Mutating a minibinder against a DUF977 family protein

The target is a DUF977 family protein.

Target sequence: MARKKTDKERTLIINRIIELVKEQGRITTNDVVAMFGLHRTTAEKYLRVAVEQGGLVRHGRCGIFRDLRATIDFDLKRFSHNKAAA

Starting binder: MSEKEKREMADFMAKDFVETIKYEIESKGLKSREAAKRYAKKQRKERFKALAEVLKEKGYSEKELKKLRKRFKKRAYKLMQEYLIKREEALKAQ

All structures and outcomes here are computed predictions, and none has been tested by experiment.

1. Binder M9 rests against target L76 and F79, while binder T20 touches target H59 and G60, hydrogen-bonding to the histidine. How does M9Y + T20Y compare with the start? Result: It ranks far worse, so the start remains the current lead. The binder can no longer be placed reliably, perhaps because one or both rings are too bulky.

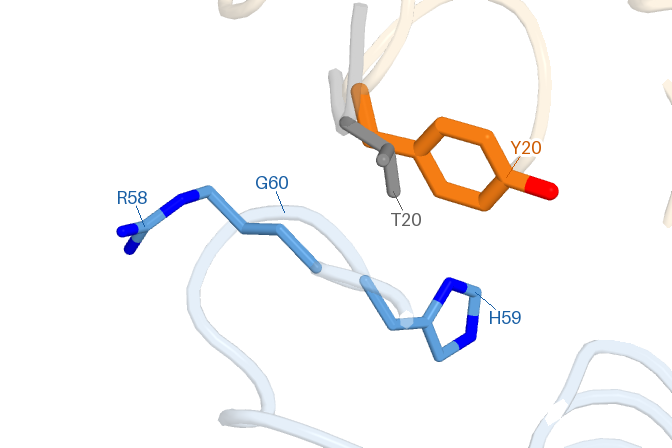
T20Y near target R58, H59 and G60, with the old side chain gray, the new one orange and target residues blue. Here and below, any dashes link polar atoms that lie close in one sampled model; the text counts only contacts that most of the models share.

2. Binder E5 grazes target F79 and K83, and binder R47 hydrogen-bonds to target H59 and T71. What does E5D + M9A + R47W do? Result: The variant is inferior by the score. D5 gains a salt bridge to target K83, but A9 misses target L76, and both hydrogen bonds to target H59 disappear. The losses may outweigh the gain.

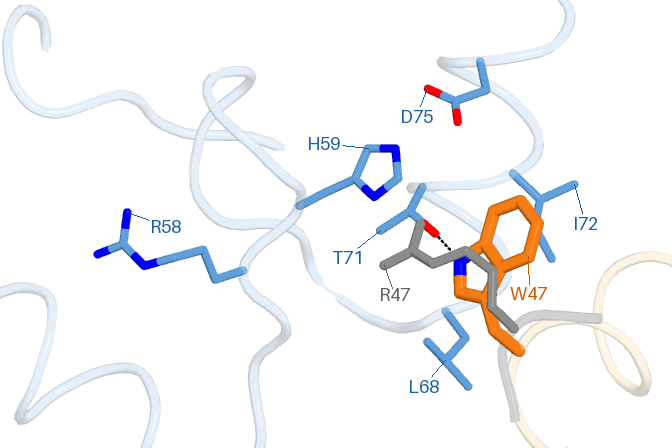
R47W near target H59, T71 and I72.

3. Binder E3 has no stable contact, D16 salt-bridges target R78 beside the like-charged D75, and binder V54 touches target R69 and I72. How does E3K + D16N + V54A fare? Result: The ranking hardly moves. N16 gives up the bridge and A54 loses target I72, possibly offsetting relief from charge repulsion.

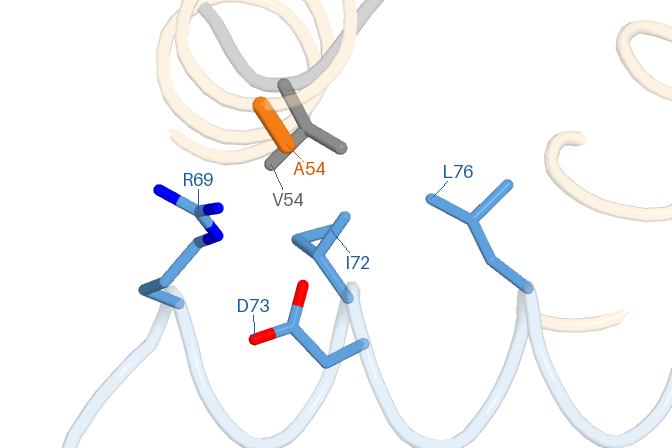
V54A near target R69 and I72.

4. Binder Y23 lies against target R58 and G60, and binder E46 brushes target L68. What follows from Y23W + E46V? Result: It is about level with the current lead. W23 keeps only target G60 and V46 remains peripheral, suggesting that position 23 tolerates another aromatic ring.

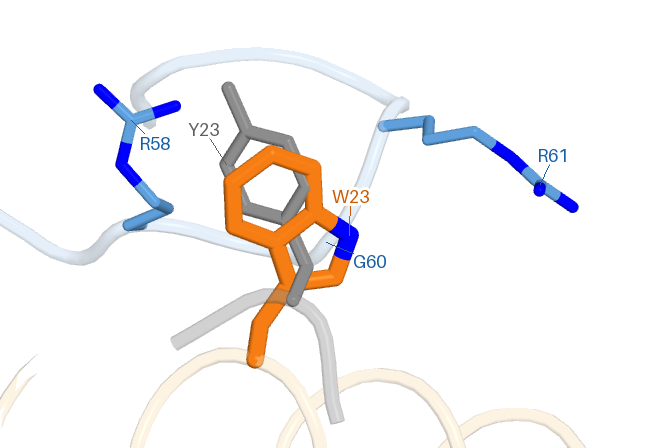
Y23W near target R58, G60 and R61.

5. R47P + V54Q replaces the binder's hydrogen-bond donor to target H59 and T71 and its valine against target R69 and I72. Where does it rank? Result: Worse than the current lead. Q54 adds a hydrogen bond to target D73, but P47 loses both of arginine's. Proline, lacking a backbone NH, may also disturb the binder's second helix.

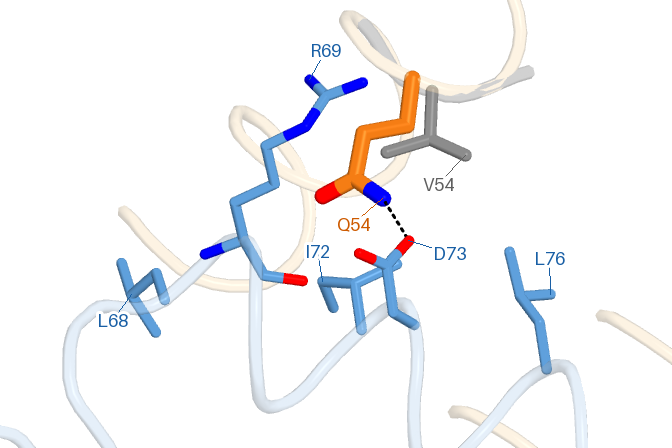
V54Q near target R69, I72 and D73.

6. Binder D16 sits by target D75 and R78, while binder E24 only skims target R58. What is the effect of D16N + E24T? Result: This design ranks better and becomes the current lead. N16 still touches target D75, T24 has no stable contact, and binder M1 and M13 gain target F79 and L76, respectively. Removing repulsion between aspartates plausibly helps, but D16N brings no net gain in trial 3, so neither mutation earns sole credit.

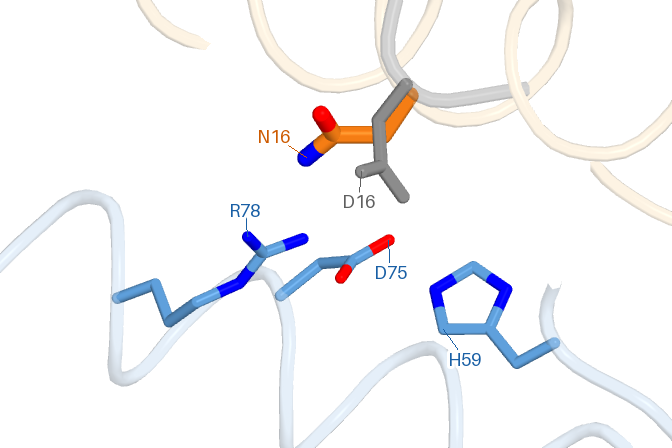
D16N near target H59, D75 and R78.

7. Binder M9 and M13 together cover target I72, D75, L76 and F79, and binder E46 grazes target L68. How does M9Y + M13R + E46W compare? Result: By the score, it is inferior. Y9 hydrogen-bonds to the backbone of target I72, R13 salt-bridges target D75, and W46 meets target L68. Yet the binder shifts, and its E8 loses a salt bridge to target K83. Flexible, nonpolar methionines may suit this largely hydrophobic patch better.

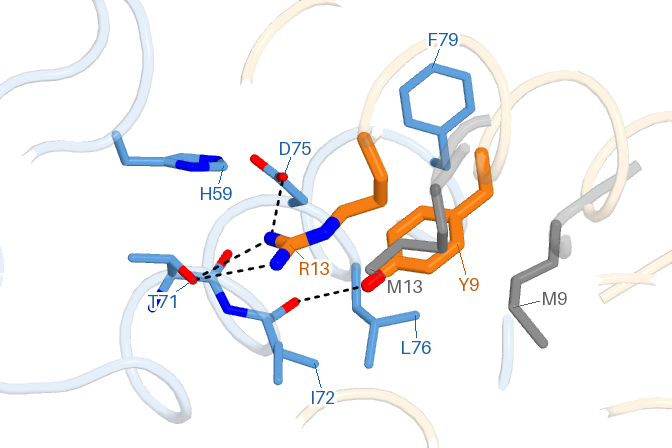
M13R and M9Y near target T71, I72, D75, L76 and F79.

8. Binder V54 contacts target R69 and I72, whereas binder K58 scarcely reaches target L76. Does V54A + K58Q change the ranking? Result: Not appreciably. A54 retains only target R69 and Q58 stays marginal, so valine's extra contact appears dispensable.

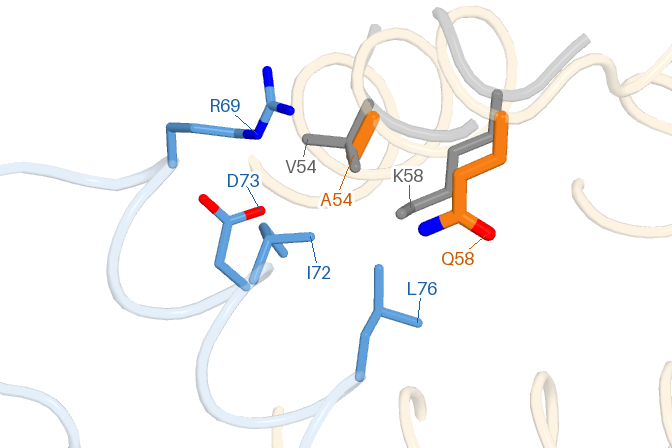
V54A and K58Q near target R69, I72 and L76.

9. Binder R47 hydrogen-bonds to target H59 and T71 and leans on target L68 and I72, while binder A93 has no lasting contact. What comes of R47Y + A93L? Result: It roughly ties the current lead. Y47 keeps the nonpolar contacts without the hydrogen bonds, and L93 stays unengaged. A new hydrogen bond from binder N16 to target R78 may compensate.

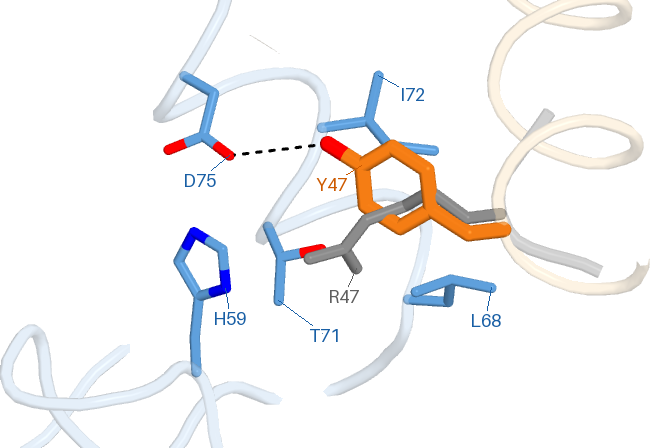
R47Y near target H59, L68, T71 and I72.

10. Binder T20 meets target H59 and G60, binder S27 has no stable partner, and V54 touches target R69 and I72. How does T20A + S27E + V54A do? Result: It is superior by the score, and all three mutations enter the current lead. A20 touches target H59 without a hydrogen bond, E27 salt-bridges target R48, and A54 keeps target R69. Since V54A looks neutral earlier, the new charge pair or alanine's helix preference at position 20 is the likelier cause.

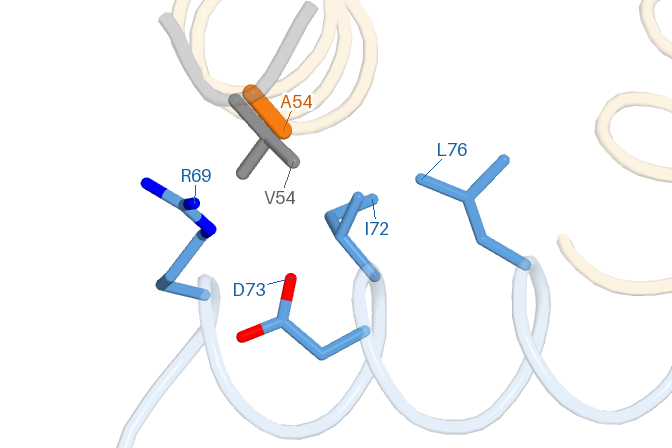
V54A near target R69, I72 and D73.

11. Binder M13 touches target I72, D75 and L76; binder R47 meets target H59 and L68; and binder A50 sits on target L68 and I72. What happens with M13L + R47Y + A50V? Result: The ranking is essentially unchanged. Y47 hydrogen-bonds to target D75 and V50 adds target R69, while L13 loses target I72. Gains on the binder's second helix may balance losses on its first.

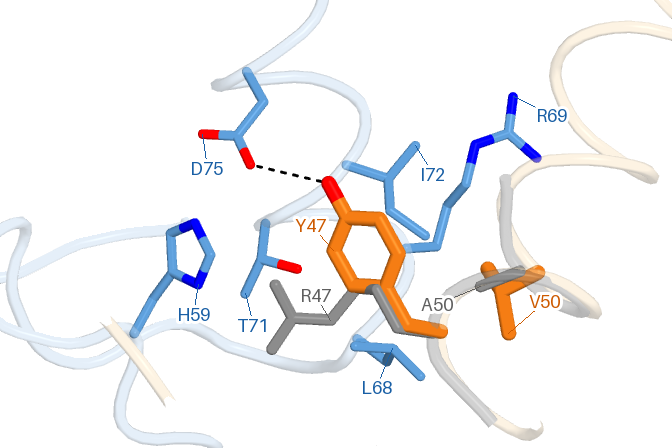
R47Y and A50V near target L68, R69, I72 and D75.

12. Binder E8 salt-bridges target K83, Y23 covers target R58, G60 and R61, and binder R47 hydrogen-bonds to target H59. Where does E8D + Y23D + R47M land? Result: It ranks worse. The shorter D8 loses the bridge, D23 hardly reaches the target, and M47 touches target L68 and I72 without hydrogen bonding. Because tyrosine at 47 also drops the histidine bond at no net cost, the other two mutations are the stronger suspects.

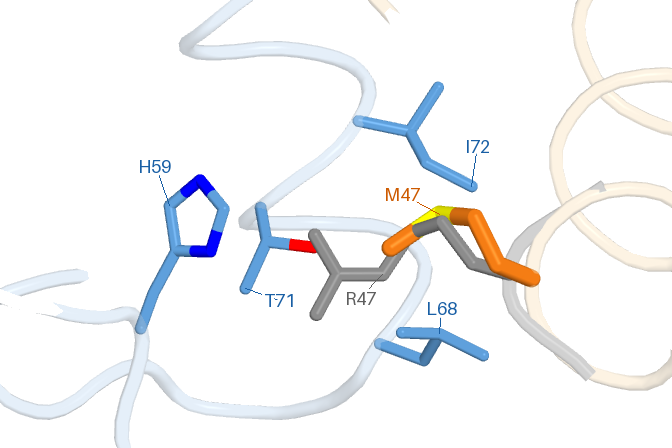
R47M near target H59, L68 and I72.

13. Binder E5 brushes target F79 and K83, F12 spans target D75, R78 and F79, and binder M13 meets target I72, D75 and L76. What does E5D + F12K + M13L yield? Result: A design inferior by the score. D5 salt-bridges target K83, but K12 keeps only target F79 and L13 only target D75. With M13L tolerated in trial 11, losing the ring is a plausible cause, though E5D may contribute.

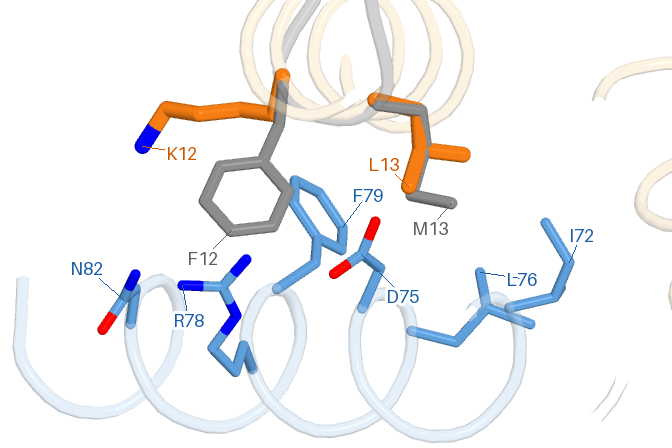
M13L and F12K near target D75, L76, R78 and F79.

14. Binder F12 lies across target D75, R78 and F79, binder E46 skims target L68, and A50 nestles against target L68 and I72. How does F12L + E46L + A50Y rank? Result: Far worse than the current lead. L12 retains only target F79, L46 meets target L68, and Y50 trades target I72 for R69. Binder R47 and A54 lose their holds on target H59 and R69, respectively, suggesting that crowding at position 50 compounds the missing ring at 12.

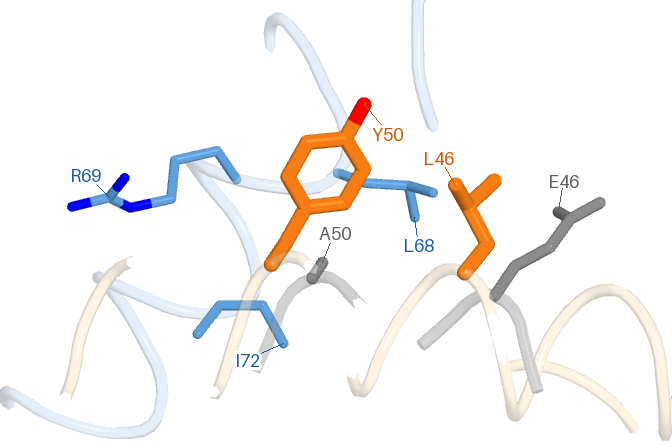
A50Y and E46L near target L68, R69 and I72.

15. Binder A54 touches target R69, and binder L55 just reaches target L76. What difference does A54V + L55M make? Result: Very little by the score. V54 regains target I72 and M55 settles on target L76, but binder A50 and L51 lose those same partners, so contact seems merely redistributed.

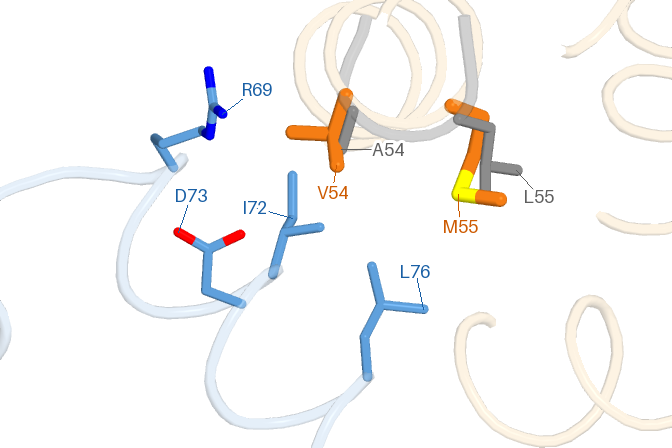
A54V and L55M near target R69, I72 and L76.

16. L91 and A93, in the binder's third helix, make no stable target contact. How does L91A + A93L fare? Result: It ranks about the same, and the current lead stands. Neither new residue engages the target, which probably explains the tie.

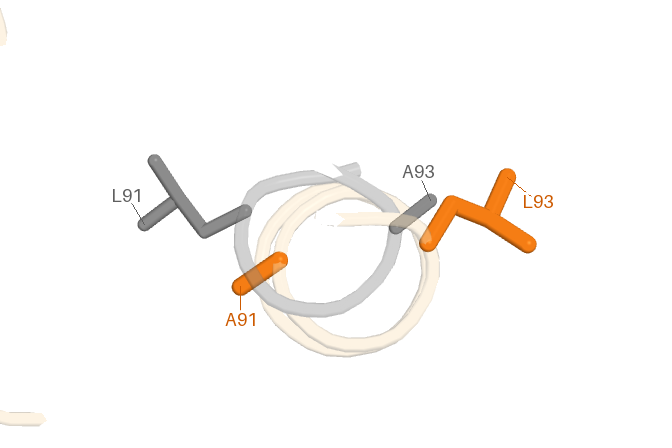
L91A and A93L, with no target residue close enough to draw.

The best design comes from trial 10 and carries D16N + T20A + E24T + S27E + V54A. It ranks far better than the start, and its interface is predicted with confidence.

Final binder: MSEKEKREMADFMAKNFVEAIKYTIEEKGLKSREAAKRYAKKQRKERFKALAEALKEKGYSEKELKKLRKRFKKRAYKLMQEYLIKREEALKAQ

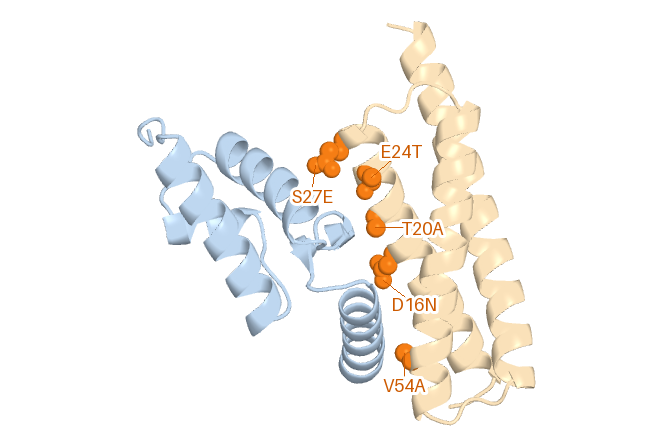
The final complex, with the target pale blue, the binder pale orange and side chains that differ from the start as orange spheres.

The predictions favor a nonpolar core in which binder M9, F12, M13, A50 and L51 cover target L68, I72, L76 and F79. Around it, binder glutamates 8, 27 and 57 pair with target K83, R48 and R69, respectively. Favored designs also have a neutral residue at 16 beside target D75, a small one at 20 against target H59, and an aromatic ring at 23 over target G60. Binder position 47 accepts arginine or tyrosine, and 50 and 54 accept alanine or valine.

The predictions disfavor replacing binder M9 or F12, arginine at 13, tyrosine at 20 or 50, aspartate at 8 or 23, and proline at 47. Every trial combines mutations, so these preferences for individual positions remain inferences.